# Side-chain swaps in a minibinder against an ABM domain-containing protein

Target, an ABM domain-containing protein: MIIRIWEAQVAPQRADAFCARLAASVLPGLDAWDGFLGGELLRACSDGDHRVRMITRWRDEEALRAYAGPMWRIRPVWSEGELHELEHPPTVAHFHSLSRREREAARPAAAG

Starting minibinder, 77 residues: GIDREKVRKGQEKNIAFVKKNKDTKDKKVEYVLSLIKGGIKELDNLEEDDLKEYLKYLLKMAKDIGAYDEVKKNLSQ

The site on the target is mostly loop. One stretch presents the nonpolar Pro70, Met71, Ile74, Pro76 and Trp78, interspersed with Arg73 and Arg75, and another runs from Leu86 to Pro90. Helices contribute Arg65, Glu80, Leu83 and His84. The binder meets this surface with its second and third helices. All structures and outcomes here come from computer prediction, not from lab measurement.

## Helix 2 and the target's loops

Trial 1 makes the swaps Y31A/E42V/N45D in the starting design. The binder's Tyr31 rests against the target's Pro76, Trp78 and Pro89, its Glu42 lies against target Arg73 and Ile74, and its Asn45 also meets Arg73. The variant ranks far worse, and the model cannot place it on the target with confidence. Aromatic rings stack well against proline and tryptophan, so trimming Tyr31 to a methyl group is a plausible cause, though the other swaps may contribute.

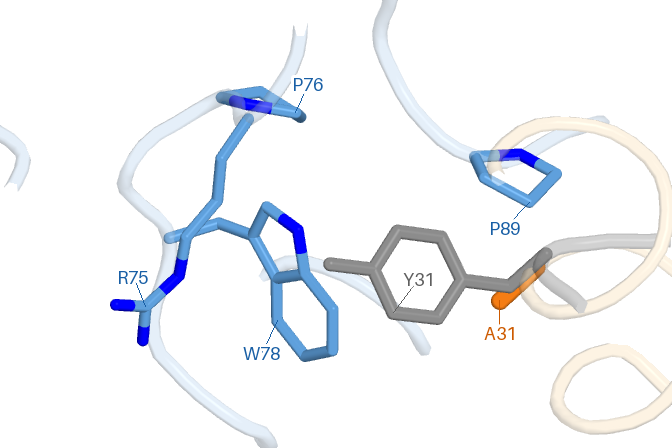
Y31A beside target Arg75, Pro76, Trp78 and Pro89, with the old side chain gray, the new one orange and the target's residues blue. Dashes in these pictures mark polar contacts in a single prediction; the text counts only contacts that most of the models share.

Trial 2, K28Q/Y31R, changes the same tyrosine along with binder Lys28, which only grazes target Glu80 and Leu83. By the model, this design is far less likely to bind, and no reliable arrangement emerges. Arginine has a flat end, but its charge and flexibility probably suit the ring-lined patch poorly.

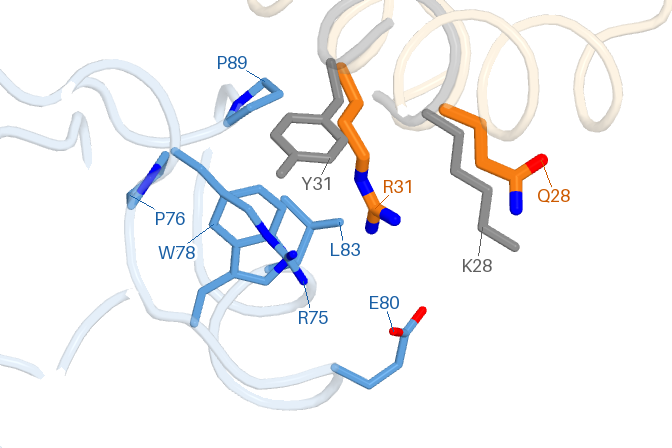
Y31R and K28Q with target Arg75, Pro76, Trp78, Glu80, Leu83 and Pro89.

In trial 3, E42K/N45Q alters just the binder residues that lie against target Arg73, with Glu42 also touching Ile74. It ranks far worse than the start, and its placement is uncertain. A lysine beside the target's arginine would bring like charges together, which may explain the drop, although the glutamine is not tested separately.

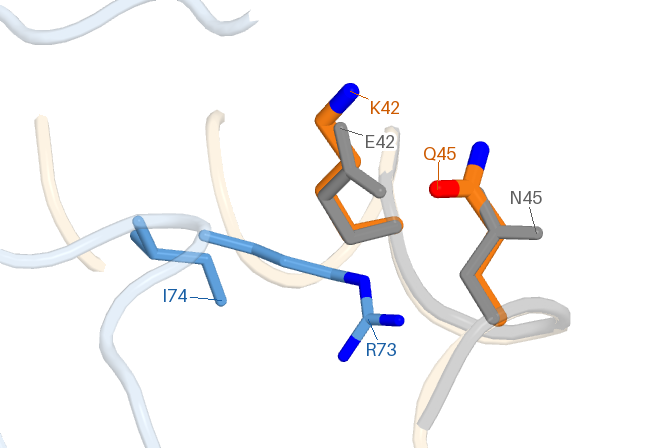
E42K and N45Q next to target Arg73 and Ile74.

## The surface around target Met71 and Ile74

Trial 4 is Y31W/G39V/Y54M. Besides Tyr31 in its proline and tryptophan patch, it replaces binder Gly39, at the fringe of target Ile74, and binder Tyr54, which covers target Met71 and Ile74 from helix 3. The result ranks far worse, with no dependable complex to inspect. All the new side chains are hydrophobic, so shape may be the trouble: tryptophan and valine need extra room, while methionine gives up a flat face.

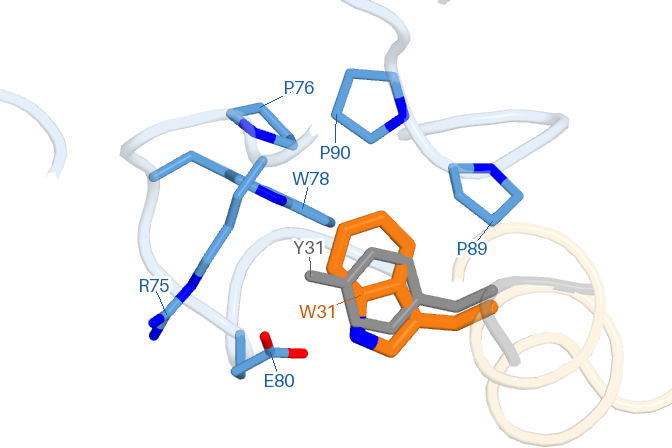
Y31W among target Arg75, Pro76, Trp78, Glu80, Pro89 and Pro90.

Trial 5 pairs L46M/Y54K. Leu46, in the binder loop between helices 2 and 3, brushes target Pro70 and Ile74, while binder Tyr54 leans on Met71 and Ile74. The model finds this variant far less likely to bind and gives it no firm position. Leucine to methionine is chemically mild, so the likelier problem is a charged lysine facing nonpolar side chains.

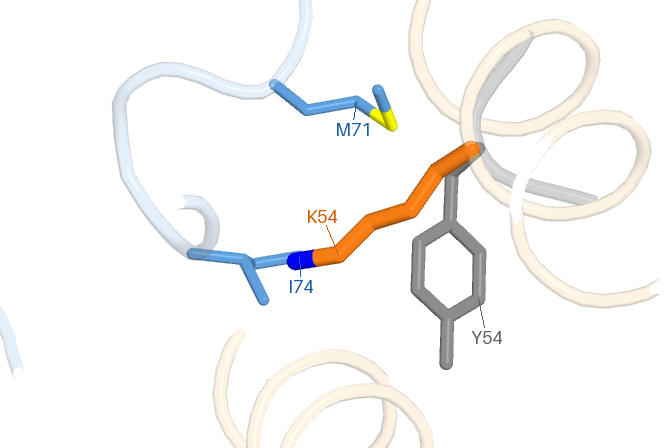
Y54K with target Met71 and Ile74, the variant laid onto the earlier design's pose.

Trial 6, G38L/Y54F/Y57L, involves binder Gly38, which skims target Ile74, and Tyr54 again. It also takes in binder Tyr57, which lies against target Met71 and Arg75 and hydrogen-bonds to that arginine. It ranks far worse and cannot be docked convincingly. Crowding at position 38, the missing hydroxyl at 54 or the missing ring at 57 could each be responsible.

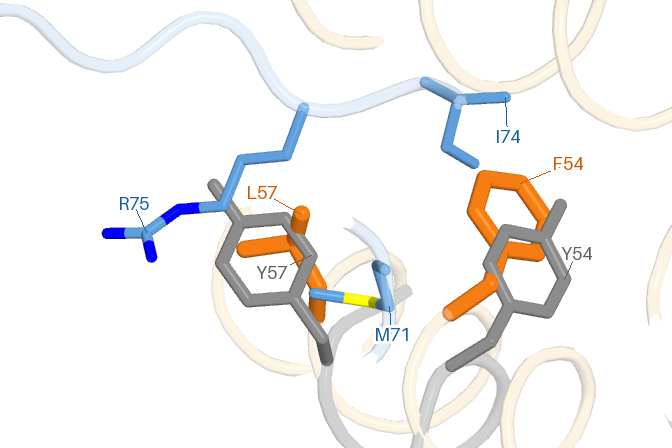
Y57L and Y54F facing target Met71, Ile74 and Arg75.

In trial 7, K27E/Y54R/Y57F changes those same helix 3 tyrosines plus binder Lys27, which touches target Leu83 and hydrogen-bonds to the backbone of Leu83 and Leu86. Binding is predicted to be far less likely, and the geometry is unresolved. Glutamate cannot donate hydrogen bonds to backbone carbonyls as lysine does, and arginine at 54 brings charge to a nonpolar spot, so either may hurt.

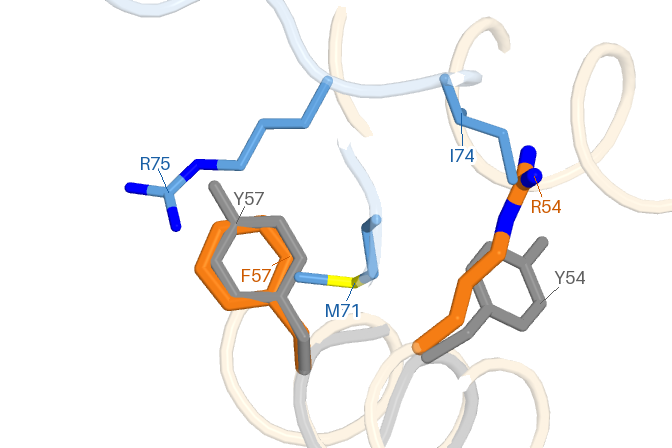
Y57F and Y54R with target Met71, Ile74 and Arg75, the variant superimposed on the earlier design's pose.

Trial 8 tries L46H/E53P. Binder Leu46 has only glancing contact with target Pro70 and Ile74, as does binder Glu53 with target Met71. The design ranks far worse, without a trustworthy placement. Such faint contacts do not explain so large a drop. Proline lacks the backbone NH that a helix relies on, so it may distort helix 3.

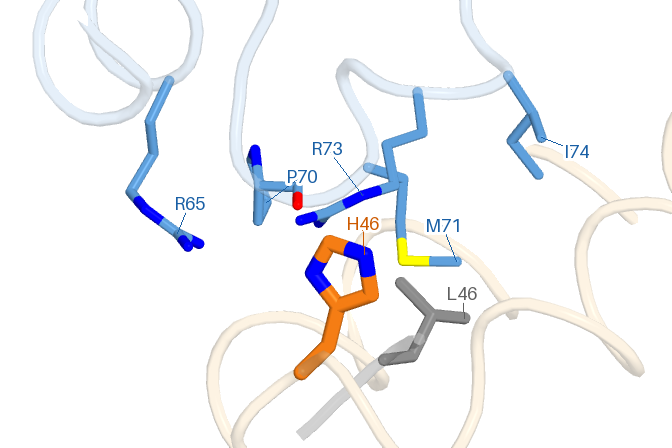
L46H near target Arg65, Pro70, Met71, Arg73 and Ile74.

## Along the site from target Arg73 to Pro90

Trial 9 applies S34Q/E42H/M61K, still to the starting design. Binder Ser34 and Met61 have no consistent contact with the target, and binder Glu42 sits against target Arg73 and Ile74. This variant ranks better and becomes the best design so far, carrying all three swaps forward.

The binder's Gln34 now hydrogen-bonds to the backbone of target Pro90, and its Lys61 forms a salt bridge with target Glu80. Its His42 keeps the packing that glutamate had, while its Tyr57 loses the hydrogen bond to Arg75. The gain plausibly comes from idle positions acquiring the reach or charge to find polar partners, but no single swap can be credited.

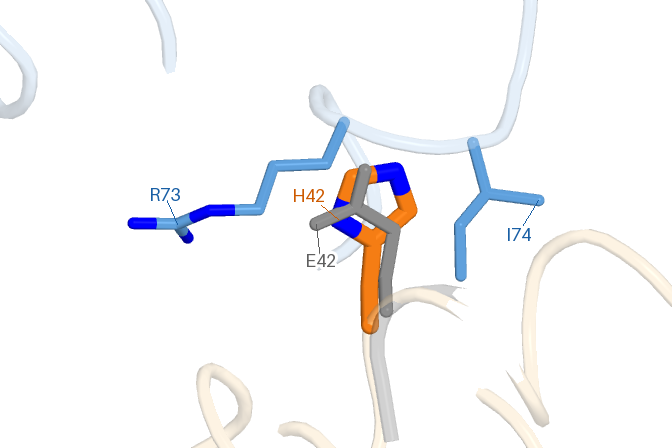
E42H against target Arg73 and Ile74.

Trial 10 adds K27Q/Y31W to that design. Here binder Lys27 bonds to the backbone of target Leu83 and Leu86 and touches Leu83 and Glu87, and binder Tyr31 nestles among Pro76, Trp78 and Pro89. By the model, the variant is far less likely to bind, and it has no well-defined position. Tryptophan may be too bulky for the patch, or the shorter, neutral glutamine may hold the backbone poorly.

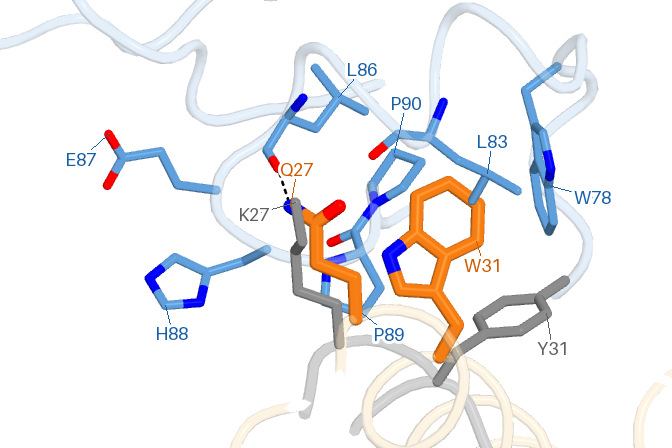
Y31W and K27Q with target Trp78, Leu83, Leu86, Glu87, His88, Pro89 and Pro90.

Trial 11, L35I/Y57K, replaces binder Leu35, which just reaches target Ile74, and binder Tyr57, which rests on target Met71 and Arg75. It ranks far worse than the best design so far. The new Ile35 only brushes Met71 and Ile74, and the new Lys57 keeps contact with Met71 but puts its positive charge near Arg75. Elsewhere, binder Tyr31 comes off target Pro76 and binder His42 off Ile74. Repulsion may be shifting the whole interface, perhaps helped by isoleucine's different branching.

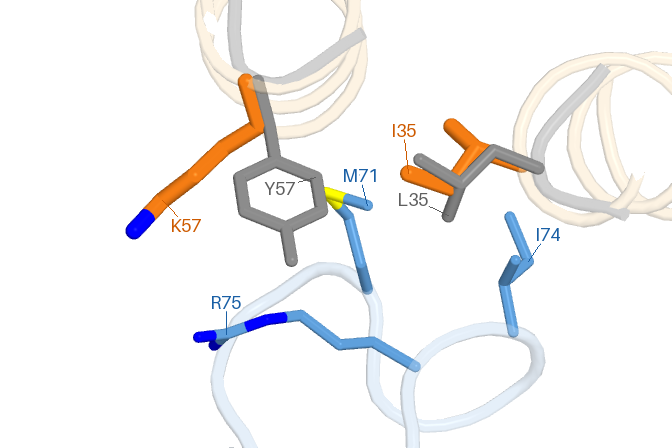
Y57K and L35I alongside target Met71, Ile74 and Arg75.

Trial 12 is E30A/Y31H/Q34R. Binder Glu30 hydrogen-bonds to target His88 and lies against it and Pro89, binder Tyr31 fills its usual patch, and binder Gln34 holds the backbone of target Pro90. The model rates binding as far less likely and offers no credible complex. Disturbing neighboring contacts along one target loop all at once probably leaves that part of helix 2 with little to grip.

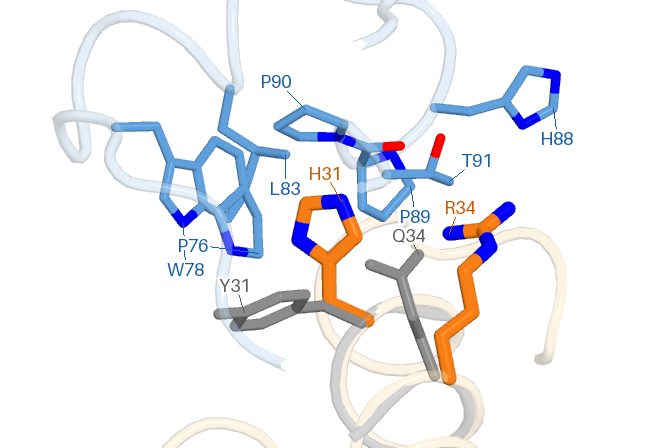
Q34R and Y31H with target Pro76, Trp78, Leu83 and His88 through Thr91, the variant laid onto the earlier design's pose.

## The charged edge at target Arg73

Trial 13, E30A/H42E/K61H, changes the binder's Glu30 at target His88 and Pro89, its His42 at Arg73 and Ile74, and its Lys61, which pairs with Glu80. The design ranks worse. The restored Glu42 keeps the packing and gains a salt bridge with Arg73, but Ala30 touches only Pro89, and His61 has no lasting contact. The losses at target His88 and Glu80 appear to outweigh the new ion pair, so this is weak evidence against glutamate at 42 itself.

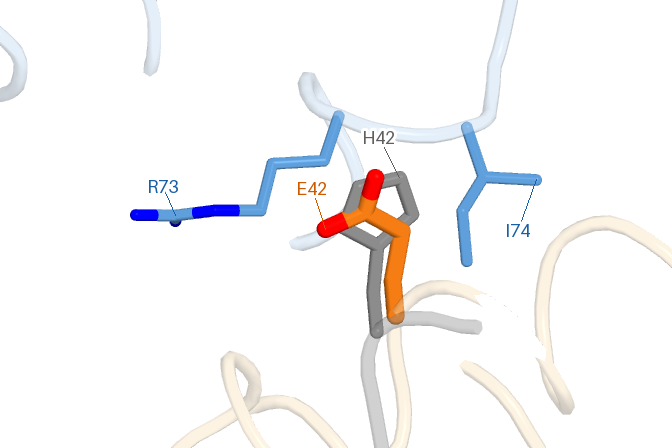
H42E beside target Arg73 and Ile74.

In trial 14, N45E/L55R replaces binder Asn45, which lies against target Arg73, and binder Leu55, a helix 3 residue with no regular target contact. This variant is more likely to bind, by the model, and both swaps join the best design so far. The new Glu45 keeps the packing and adds a salt bridge to Arg73, while Arg55 stays out of the interface and binder Asp50 slips off target Pro70.

Charge pairing is the natural reading, though an indirect effect of Arg55 is possible. Aspartate at 45 was part of trial 1's large drop, but it is shorter and came with the loss of Tyr31.

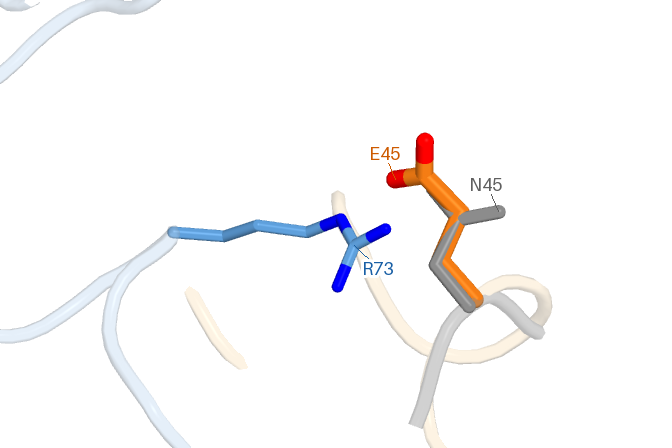
N45E facing target Arg73.

Trial 15 tests L35F/L46E, at two binder leucines that each make marginal contact with target Ile74. It ranks worse. Both new residues engage the target: Phe35 presses on Ile74, and Glu46 touches Met71 and pairs with Arg73. Binder Asp50 also regains Pro70. However, the binder loses the packing of its Lys28 on target Leu83, its Glu45 on Arg73 and its Tyr57 on Met71. The newcomers seem to compete for surface that their neighbors already use well.

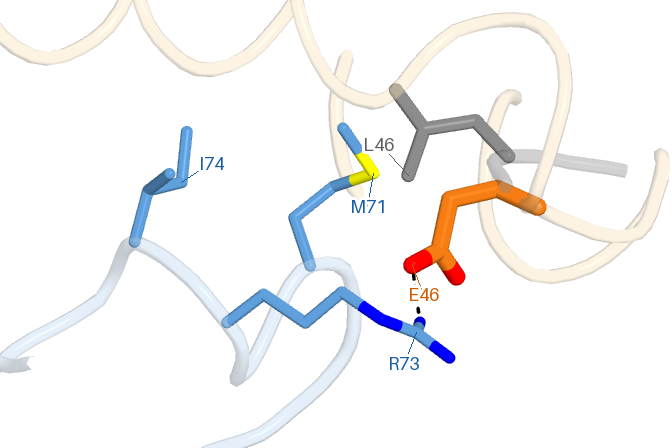
L46E with target Met71, Arg73 and Ile74.

## Target Leu83 and the flanking loops

Trial 16 makes Q11N/K28Y/E47S. Binder Lys28 by now rests on target Leu83, whereas Gln11 in the binder's first helix and Glu47 in its loop make no steady contact. The variant ranks better, and all three swaps pass into the best design so far. The new Tyr28 also sits on Leu83, binder Lys27 gains a hydrogen bond to the backbone of target His84, and binder Asp50 returns to Pro70. A ring may cover the leucine better and help settle the adjacent lysine, though the other swaps could act indirectly.

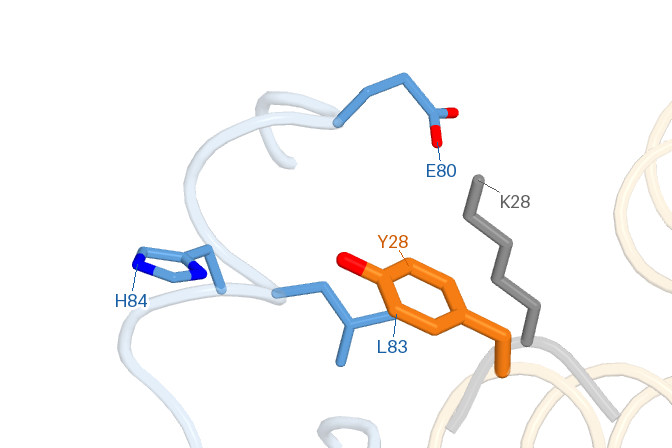
K28Y near target Glu80, Leu83 and His84.

Trial 17, Q34L/Y54I, replaces binder Gln34, bonded to the backbone of target Pro90, and binder Tyr54, which spans target Met71 and Ile74. The model judges it far less likely to bind. Leu34 cannot make the side-chain hydrogen bond and merely skims Ile74, Pro89 and Pro90, while Ile54 reaches Met71 alone. Binder Tyr31 also leaves target Trp78 and picks up Leu83. Losing both a polar anchor and a broad ring probably lets the binder shift.

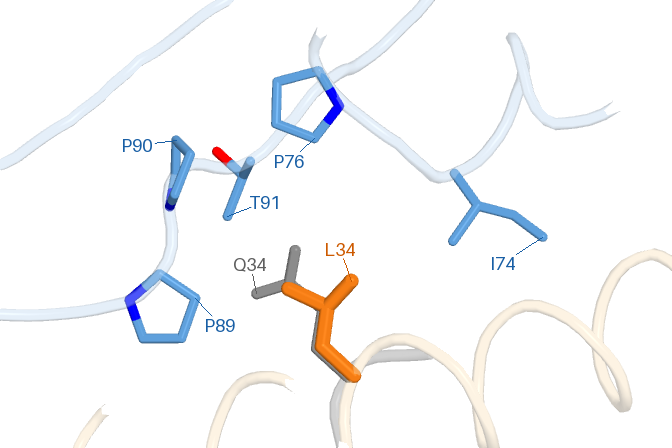
Q34L among target Ile74, Pro76, Pro89, Pro90 and Thr91.

## The interface as a whole

The best design overall comes from trial 16. It carries Q11N/K28Y/S34Q/E42H/N45E/E47S/L55R/M61K, ranks far better than the start and has a confidently predicted interface.

Final sequence: GIDREKVRKGNEKNIAFVKKNKDTKDKYVEYVLQLIKGGIKHLDELSEDDLKEYRKYLLKKAKDIGAYDEVKKNLSQ

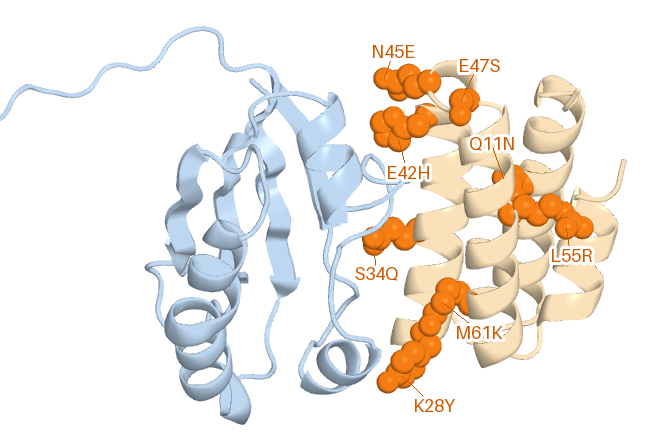
The whole final complex, with the target pale blue, the binder pale orange and side chains that differ from the start as orange spheres.

The predictions favor a core of binder tyrosines: Tyr31 against target Pro76, Trp78 and Pro89, Tyr54 across Met71 and Ile74, and Tyr57 on Met71 and Arg75. Every variant replacing one ranks far worse, even with another aromatic, though always alongside other swaps. The binder's Tyr28 extends the packing to target Leu83, its His42 to Arg73 and Ile74, and its Glu53 to Pro70.

Around that core, the predictions favor matched polar partners. The binder's Lys27 and Gln34 offer hydrogen bonds to the target backbone, and its Glu30 bonds to target His88. Salt bridges join its Glu45 to target Arg73, its Asp50 to Arg65 and its Lys61 to Glu80.

The modelled results argue against positive charge at binder positions 42, 54 and 57, bulk in place of Gly38 or Gly39, proline within helix 3, and new contacts at 35 or 46 that displace existing ones.